The binder covers a mostly greasy patch on the target, an HPr family phosphocarrier protein from Bacteria. In bacteria, HPr proteins relay phosphate during sugar uptake. The centre of the patch is a helix whose exposed phenylalanine and leucine invite nonpolar packing. A proline from a neighbouring helix lies on one side, and a more polar edge with serine and lysine residues lies on the other.

Target sequence: MVRFEFLIKDPAGLLPEAAGKLVKEAIHCTSKVRIRKGEKSGDAKLIFHVLSLSAKAGDTLELLVEGEKEQEEAARLKEFAEANM

Starting binder sequence: GNHLKAKFAELSGLYEPIKELVKKALEAHSVKELEEIIKEFVKKNRPKMSAKELVEAFLEVMKEEGYEEEAEAMKENYFPLLVKLVEKAYAAQ

Co-folded model of the target and the binder:
């Protein structure tokens, strides 16, 4: 299992369009991808789970990637999140 | 509880259809998929309530089915989005 954190930089927080892009990237992973904010967690491949975290500007989210390609897929997700969140 | 189910029964007998809508929404992968799920619900059930009222009913059923924290988050942060999706579904009829 590979995990990493990223900061929500957008002043408006995690908008539905950004959440949708993150979910789309997660769906393309063969690994299980979970997303977490503090004690709240969900499946990063499911839009309602991501939106329900209610991530705001300045929040730190954690992605947890587990599968055969977890190293490669976690690196790709991290690069995406840092560039787009 | 039972009081919320009785309320929805009086409002159109839509509790079970809305419960199924909640299940499908929780499994959706995108906002576009949510829109399609809502369109199918509206086409099949032809609810006689405003878009705002349907969203409120959706969130209450979501709470009753054990997703209270998720429902509160969606209400606080995305209520206008949900209303817009239902409005689009109504307009597509």
């Amino acid at each position: 299992m590979v995990r990493f954190e990223f900061l929500i930089k957008d002043p408006a927080g995690l908008l539905p369009e950004a959440a949708g892009k993150l979910v789309k990237e997660a769906i393309h992973c063969t690994s299980k991808v979970r997303i977490r904010k503090g004690e709240k967690s969900g499946d990063a491949k499911l839009i309602f789970h991501v939106l329900s975290l209610s991530a705001k500007a300045g929040d730190t989210l954690e992605l947890l990637v587990e599968g055969e390609k977890e190293q490669e897929e976690a690196a790709r997700l991290k690069e995406f999140a840092e560039a787009n969140m | 509880g039972n009081h919320l189910k009785a309320k929805f029964a009086e409002l159109s007998g839509l509790y079970e259809p809305i419960k199924e809508l909640v299940k499908k929404a929780l499994e959706a992968h995108s906002v576009k998929e949510l829109e399609e799920i809502i369109k199918e619900f509206v086409k099949k059930n032809r609810p006689k309530m405003s878009a705002k009222e349907l969203v409120e009913a959706f969130l209450e059923v979501m709470k009753e089915e054990g997703y209270e924290e998720e429902a509160e988050a969606m209400k606080e942060n995305y209520f206008p989005l949900l209303v817009k999706l239902v409005e689009k579904a109504y307009a597509a009829q």

The starting design is a 93-residue helical minibinder. Its Ala25, Leu26, Leu34, Phe58, Met62 and Met74 gather around target Phe48. Tyr78 and Leu81 reach target Pro16, while Asn77 hydrogen-bonds to target Ser54 and Lys56. His29 packs on target Ile27 and bonds to the backbone of target Lys45. Structures and outcomes alike are computed, not measured: each outcome reflects how favorably a structure-predicting model rates the modelled interface.

### Trial 1: Val55 to Ala and Lys84 to Glu

The candidate with Val55 to Ala and Lys84 to Glu is predicted to bind about as well as the starting design, which remains the running best. Val55, in helix 4, and Lys84, in helix 6, have no steady contact with the target before or after substitution. Met74 loses its packing on target Leu51, yet the prediction hardly moves. With both sites away from the interface, a small effect is unsurprising.

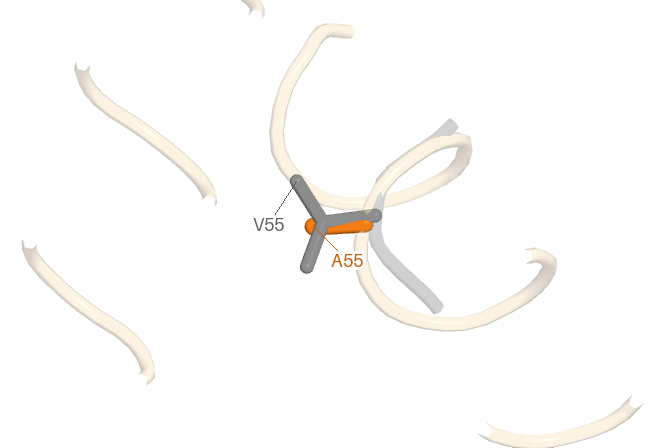
Val55 to Ala, with the old side chain in gray and the new one in orange; no target residue, which would be blue, is close enough to be drawn. Throughout, dashed lines are the polar contacts of just the one model drawn; the discussion ignores those that don't recur across predictions.

### Trial 2: Ala25 to Ile and Leu81 to Ala

Combining Ala25 to Ile with Leu81 to Ala leaves predicted affinity essentially unchanged, and the starting design stays in place. In helix 2, Ile25 still packs on target Phe48, as Ala25 does. In helix 6, Ala81 is too short to keep Leu81's packing on target Pro16. Leu34 and Phe58 also lose their contacts with Phe48. A gain at one site may offset a loss at the other, but the pair cannot show this.

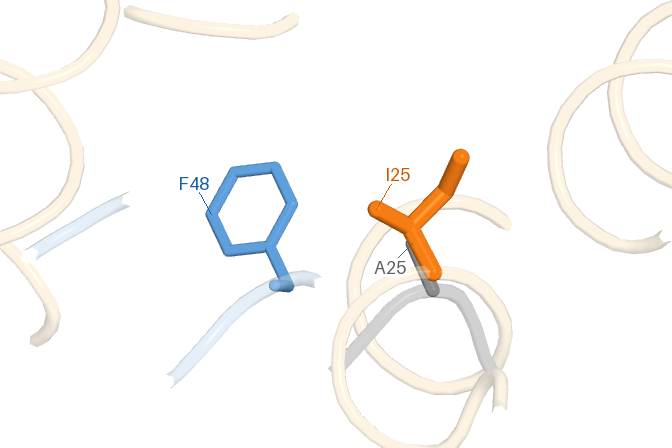
Ala25 to Ile beside target Phe48.

### Trial 3: Tyr78 to His

Tyr78 to His is predicted to stabilize the complex by a large margin, so His78 is carried forward in the new running best. Position 78 sits in the loop between helices 5 and 6. Tyr78 packs on target Pro16 and Leu51 and hydrogen-bonds to the backbone of target Leu14. His78 keeps the packing but bonds to the backbone of Leu51 instead. The smaller, polar ring probably suits this spot because it offers both kinds of contact.

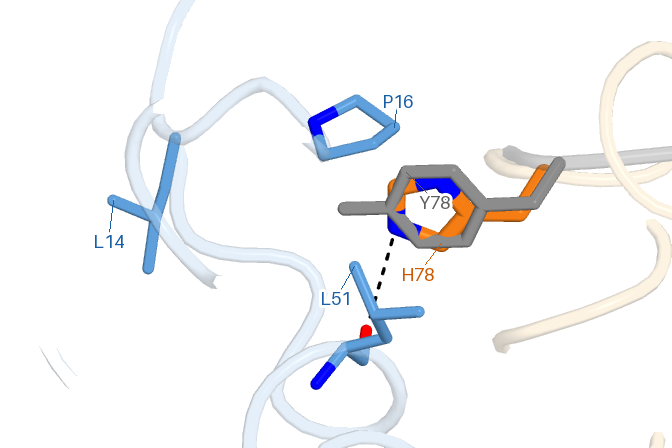
Tyr78 to His near target Leu14, Pro16 and Leu51.

### Trial 4: Met74 to Leu and Leu81 to Val

With Met74 to Leu and Leu81 to Val, the candidate falls far behind the running best in the prediction, and neither substitution is kept. Leu74, in helix 5, still packs on target Phe48 and Leu51, and Val81 still packs on target Pro16. Leu82 gains a contact with Phe48 while Met62 loses one. These modest changes do not explain so large a drop, nor do they show which substitution matters more.

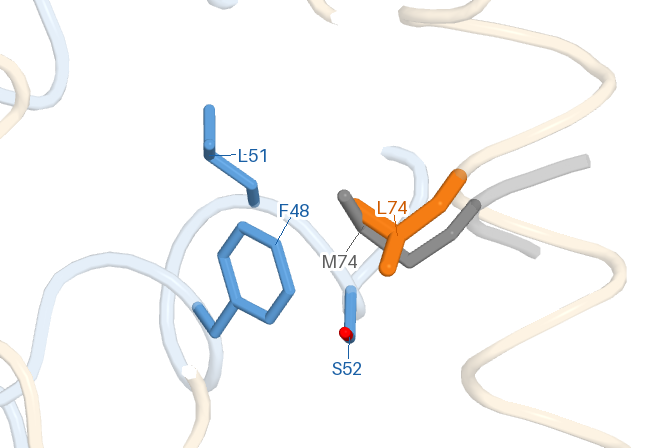
Met74 to Leu near target Phe48, Leu51 and Ser52.

### Trial 5: Phe58 to Tyr and Ala73 to Glu

Phe58 to Tyr together with Ala73 to Glu is predicted to destabilize the complex strongly; the His78 design remains the running best. In helix 4, Tyr58 still packs on target Phe48. In helix 5, Ala73 gives up its packing on target Ser52, and Glu73 forms a salt bridge with target Lys40 and a hydrogen bond to target Ser54. Glu69 also comes to pack on Lys40. The added polar contacts evidently do not rescue the pair, and one possible cost is Tyr58's hydroxyl in a greasy setting.

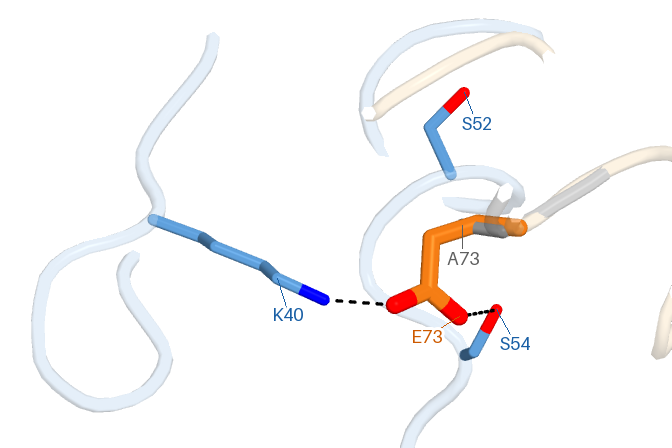
Ala73 to Glu near target Lys40, Ser52 and Ser54.

### Trial 6: His78 to Asn

His78 to Asn is expected to reduce affinity greatly, so histidine stays. In the loop, Asn78 retains the hydrogen bond to the backbone of target Leu51 but no longer packs on target Pro16 or Leu51. As the only substitution, it allows a direct reading: the hydrogen bond alone does not appear to be enough, probably because asparagine lacks a ring to cover these nonpolar side chains.

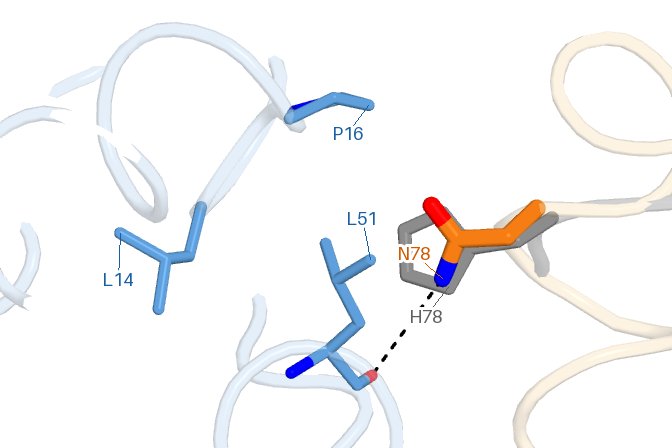
His78 to Asn near target Leu14, Pro16 and Leu51.

### Trial 7: Lys84 to Glu

Lys84 to Glu, now tested alone, is predicted to make almost no difference, and the running best is unchanged. Neither the lysine nor the glutamate at this helix 6 position has a steady contact with the target. Reversing the charge here probably matters little because the side chain lies away from the interface.

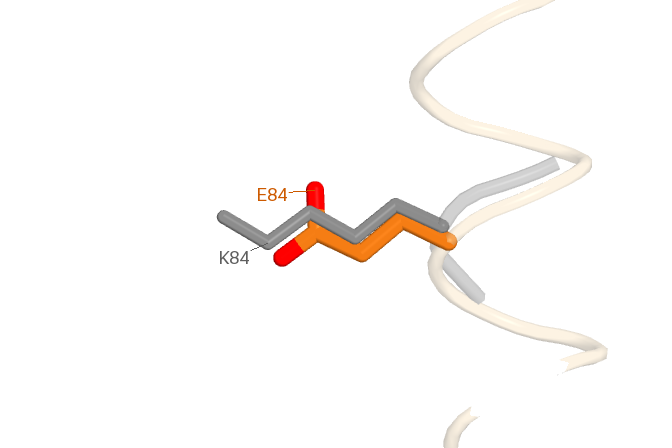
Lys84 to Glu, with no target residue close enough to be drawn.

### Trial 8: Leu34 to Ala and His78 to Trp

The candidate carrying Leu34 to Ala and His78 to Trp comes out level with the running best, which is retained. In helix 3, Ala34 still packs on target Phe48 but loses target Ile47. Trp78 keeps all of His78's contacts and adds packing on target Leu15. Elsewhere, Ala25 and Leu26 lose Phe48, and Val31 loses Ile47. The larger aromatic ring may compensate for the thinner packing around Phe48, though the pair leaves this open.

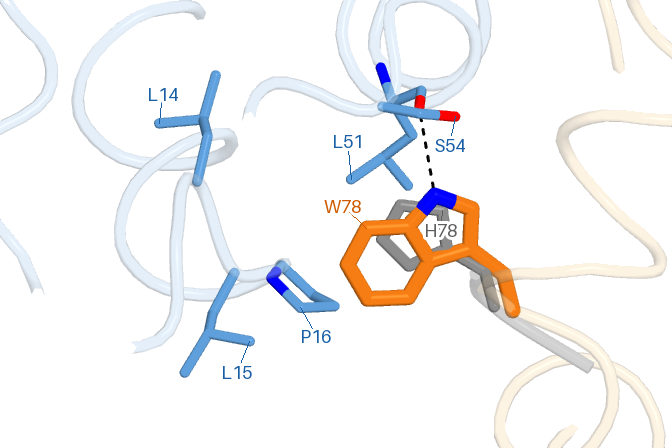
His78 to Trp near target Leu14, Leu15, Pro16, Leu51 and Ser54.

### Trial 9: Met74 to Ile

Met74 to Ile is predicted to bind worse, and methionine is kept. In helix 5, Ile74 packs on target Phe48 and Leu51 just as Met74 does, and it adds target Ser52. Leu82 gains packing on Phe48, while Val31 loses target Ile47. The contacts do not clearly account for the decline. Isoleucine's stiffer, branched side chain may simply fit less well than flexible methionine.

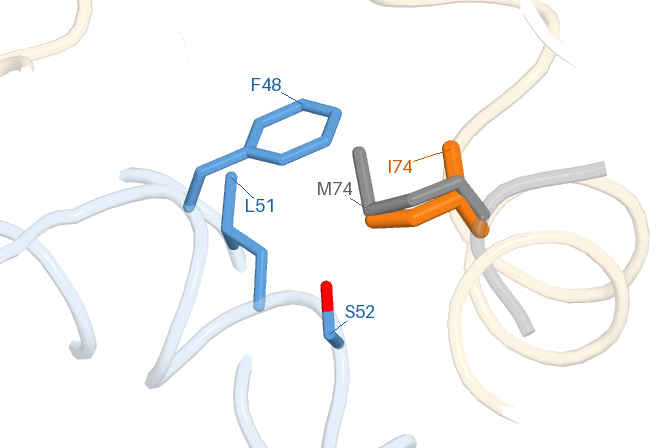
Met74 to Ile near target Phe48, Leu51 and Ser52.

### Trial 10: Ala73 to Met and Met74 to Val

Ala73 to Met plus Met74 to Val puts the candidate far behind in the prediction, and both substitutions are dropped. These neighbours lie in helix 5. Met73 packs on target Ser52, as Ala73 does, while Val74 keeps target Phe48, gains Ser52 and loses Leu51. Leu82 also picks up Phe48. Valine's shorter reach may contribute to the loss at Leu51, but the cost cannot be divided between the two sites.

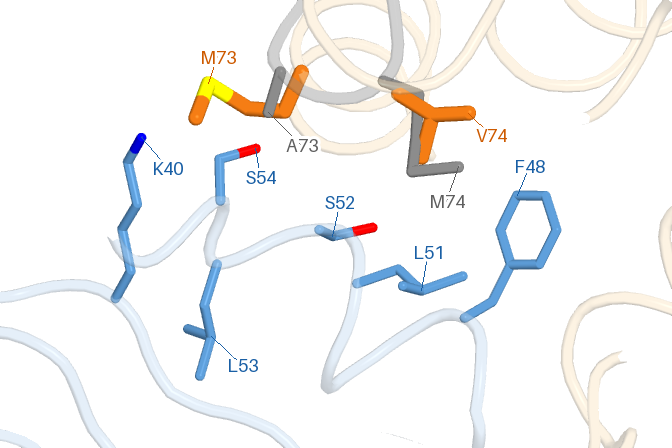
Ala73 to Met and Met74 to Val near target Lys40, Phe48, Leu51, Ser52, Leu53 and Ser54.

### Trial 11: His78 to Phe

Replacing His78 with Phe is expected to reduce affinity, so the running best keeps its histidine. Phe78 still packs on target Pro16 and Leu51 from the loop, but the hydrogen bond to the backbone of Leu51 is gone. Phenylalanine has the ring without a polar group to make that bond, which probably explains the loss. Asn78 showed the reverse case, keeping the bond and losing the packing.

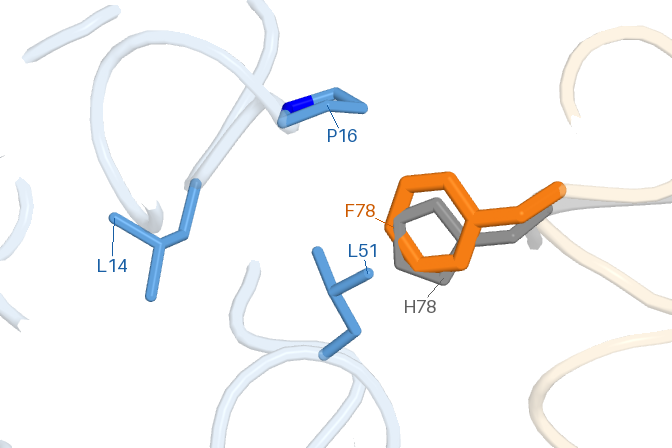
His78 to Phe near target Leu14, Pro16 and Leu51.

### Trial 12: Met74 to Leu

On its own, Met74 to Leu is predicted to weaken binding, and the candidate is not adopted. Leu74 keeps Met74's packing on target Phe48 and Leu51 and adds Ser52, while Leu82 gains Phe48. The contacts therefore fail to explain the result. It does show that leucine carries a predicted cost here without any change at position 81. The drop is smaller than when Leu81 to Val came with it.

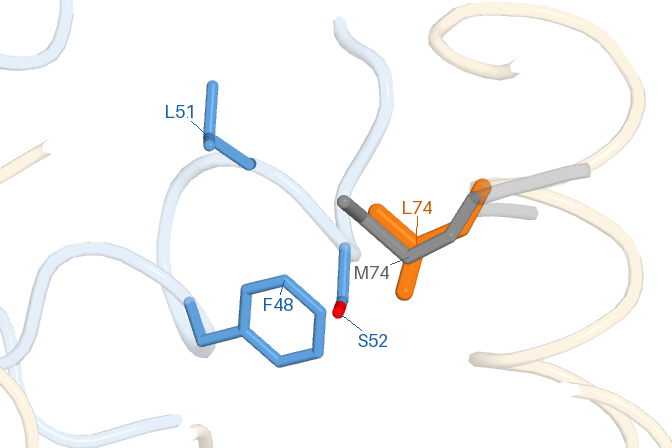
Met74 to Leu, tested alone, near target Phe48, Leu51 and Ser52.

### Trial 13: Ala25 to Asn

Ala25 to Asn has no appreciable predicted effect, and alanine remains in the running best. Both side chains pack on target Phe48 from helix 2. Asparagine is larger and polar, but it gains no hydrogen bond to the target; any benefit from its size may be balanced by placing a polar group beside a greasy ring.

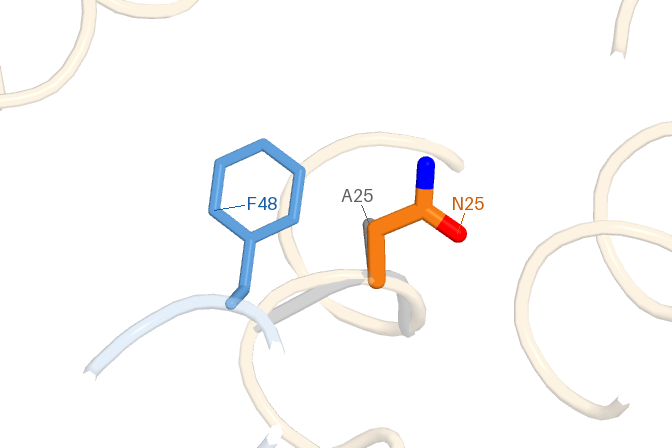
Ala25 to Asn beside target Phe48.

### Trial 14: Ser30 to Ala and Asn77 to Tyr

Ser30 to Ala with Asn77 to Tyr comes out behind the running best, so neither is carried forward. Residue 30, in a loop, only grazes target Ile47 in either form. In helix 5, Asn77 hydrogen-bonds to target Ser54 and Lys56 and packs on Ser54. Tyr77 packs on both but bonds only to Lys56. The lost bond to Ser54 may contribute, although the two substitutions are not separated.

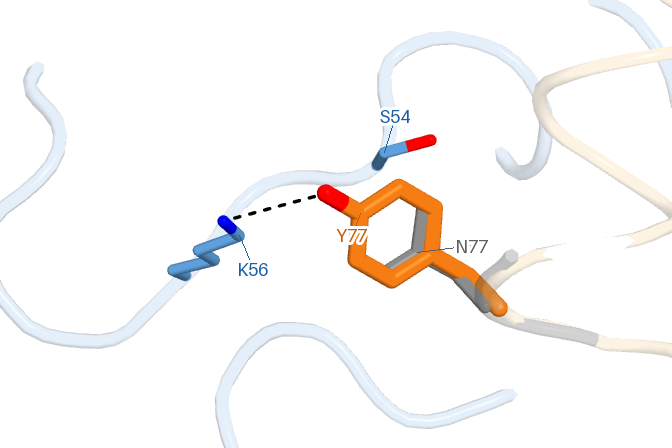
Asn77 to Tyr near target Ser54 and Lys56.

### Trial 15: His29 to Arg and Leu81 to Phe

His29 to Arg and Leu81 to Phe together are predicted to enhance affinity, and both enter the new running best alongside His78. In the loop after helix 2, Arg29 still packs on target Ile27 but loses the hydrogen bond to the backbone of target Lys45. Phe81, in helix 6, packs on target Pro16, as Leu81 does. Leu82 gains Phe48 and Val31 loses Ile47. An aromatic ring often suits a proline, so Phe81 may help, but the pair does not assign the gain.

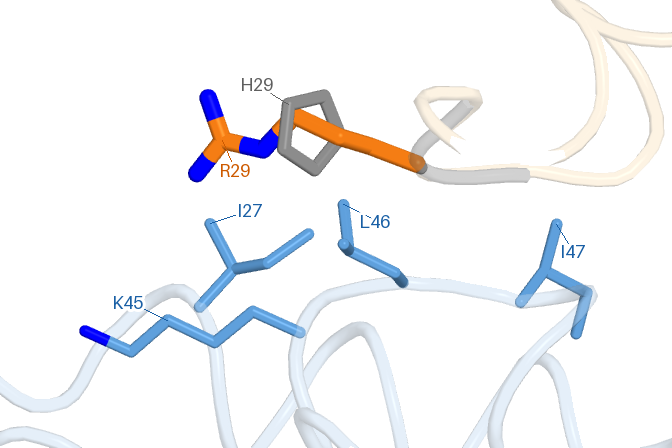
His29 to Arg near target Ile27, Lys45, Leu46 and Ile47.

### Trial 16: Leu34 to Phe and Phe58 to Met

Leu34 to Phe with Phe58 to Met is predicted to bind worse than the running best, which stands. Phe34, in helix 3, keeps target Phe48 but loses target Ile47, and Met58, in helix 4, has no steady contact where Phe58 packs on Phe48. Val31 regains Ile47, but Leu26 loses its backbone hydrogen bond to target His49, and Leu82 loses Phe48. Thinner packing around Phe48 is a plausible cause, with the two sites' shares unknown.

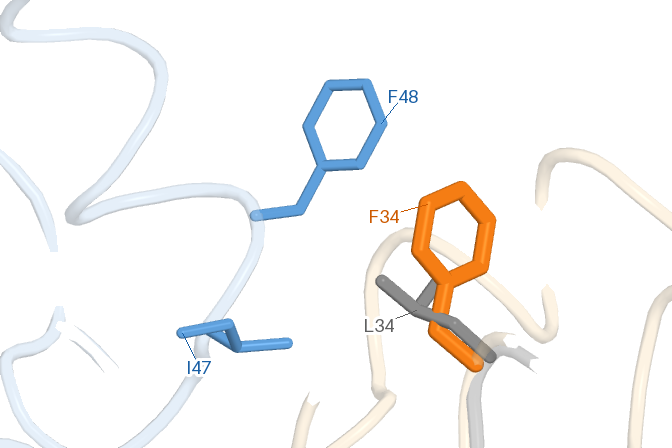
Leu34 to Phe near target Ile47 and Phe48.

### Trial 17: Leu26 to Ile and Glu27 to Asn

Leu26 to Ile and Glu27 to Asn leave the prediction where it was, and the running best keeps its original residues. Both lie in helix 2. Leu26 packs on target Phe48 and makes a backbone hydrogen bond to target His49; Ile26 has only marginal contact with Leu46, Phe48 and His49. Residue 27 lies at the fringe near Leu46 in both forms. The contacts suggest a loss that the prediction does not show.

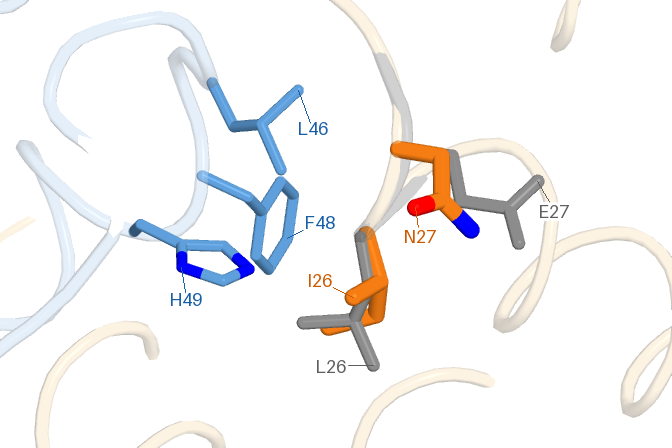
Leu26 to Ile and Glu27 to Asn near target Leu46, Phe48 and His49.

### Trial 18: Met74 to Ser and Phe81 to Trp

Met74 to Ser combined with Phe81 to Trp is predicted to destabilize the complex severely, and neither is kept. Ser74 has only a marginal contact with target Phe48 and none with Leu51. Trp81 packs on target Pro16 and also on Leu51. Val31 gains Ile47, but Leu34 loses it, and His78 loses Pro16. Serine is probably too small and polar to replace methionine in this greasy centre, though tryptophan's part remains unresolved.

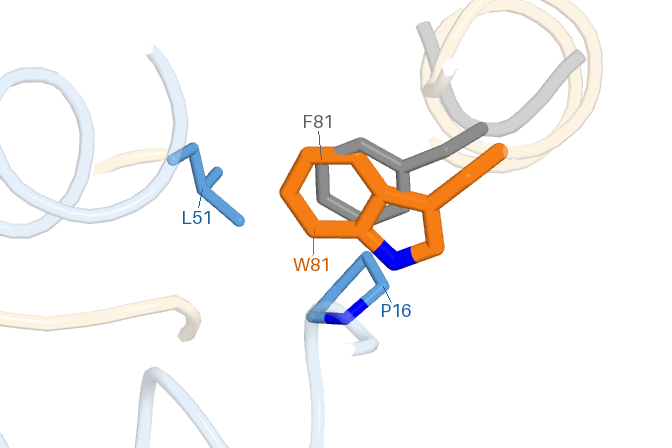
Phe81 to Trp near target Pro16 and Leu51.

### Trial 19: Ala73 to Gly and Asn77 to Gly

Ala73 to Gly and Asn77 to Gly, both in helix 5, come out ahead in the prediction and are carried forward. Gly73 only skims target Lys40, Ser52 and Ser54, and Gly77 gives up Asn77's hydrogen bonds to Ser54 and Lys56. Meanwhile, Met74 gains packing on Ser52, Val31 gains Ile47, and Leu82 loses Phe48. The contacts do not fully explain the improvement, especially as glycine usually makes a helix more flexible. Less bulk along this edge may help.

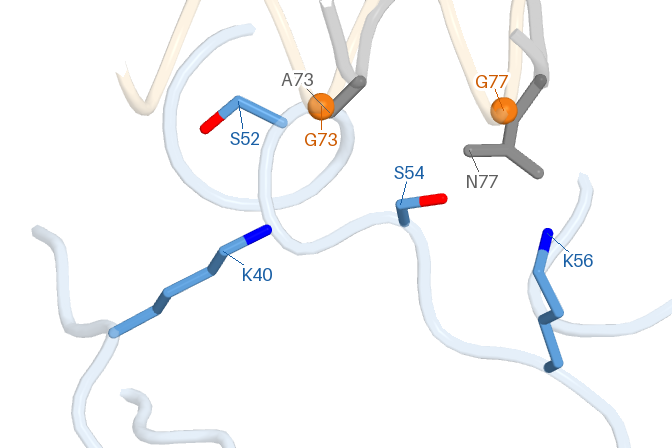
Ala73 to Gly and Asn77 to Gly near target Lys40, Ser52, Ser54 and Lys56.

### The resulting design

The last candidate is the overall best, and it is predicted to bind far better than the starting design. It combines Tyr78 to His, His29 to Arg, Leu81 to Phe, Ala73 to Gly and Asn77 to Gly.

Final binder sequence: GNHLKAKFAELSGLYEPIKELVKKALEARSVKELEEIIKEFVKKNRPKMSAKELVEAFLEVMKEEGYEEEAEGMKEGHFPFLVKLVEKAYAAQ

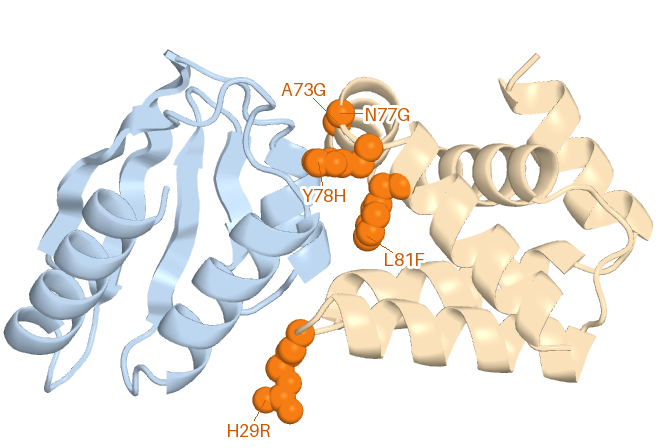
The whole final complex, with the target in pale blue, the binder in pale orange and the side chains that differ from the start shown as orange spheres.

### What this target wants from a binder

The predictions favor a nonpolar cluster around target Phe48, with a ring-bearing loop residue beside target Pro16 and Leu51. Binder position 78 gives the clearest lesson. It needs a ring for packing and a polar group for the backbone of Leu51; histidine provides both, while asparagine and phenylalanine each lose one and fare worse. Tryptophan also provides both, but was tried only alongside a change at position 34.

Position 74 favors methionine. Leucine and isoleucine each cost predicted affinity when tested alone, despite keeping the main contacts, and valine and serine appear only in pairs that do much worse. Phe58 and Leu34 also look worth keeping for their packing on Phe48, but the evidence comes from paired changes, and one pair containing Ala34 shows no loss.

At position 81, a large nonpolar side chain against Pro16 is a reasonable choice. Phenylalanine belongs to an improved pair, though Arg29 may share the credit, and alanine belongs to a pair with no net change. Along the polar edge, glycine at 73 and 77 is favored as a pair, while candidates with bulkier residues at either site do worse alongside other changes. Extra polar contacts there, even a salt bridge to target Lys40, should not be assumed to help.

Position 25 tolerates asparagine, and position 84 tolerates a reversed charge, so neither seems a strong lever. The main things to avoid are losing the ring or the polar group at 78, replacing Met74, and judging a substitution by its contacts alone.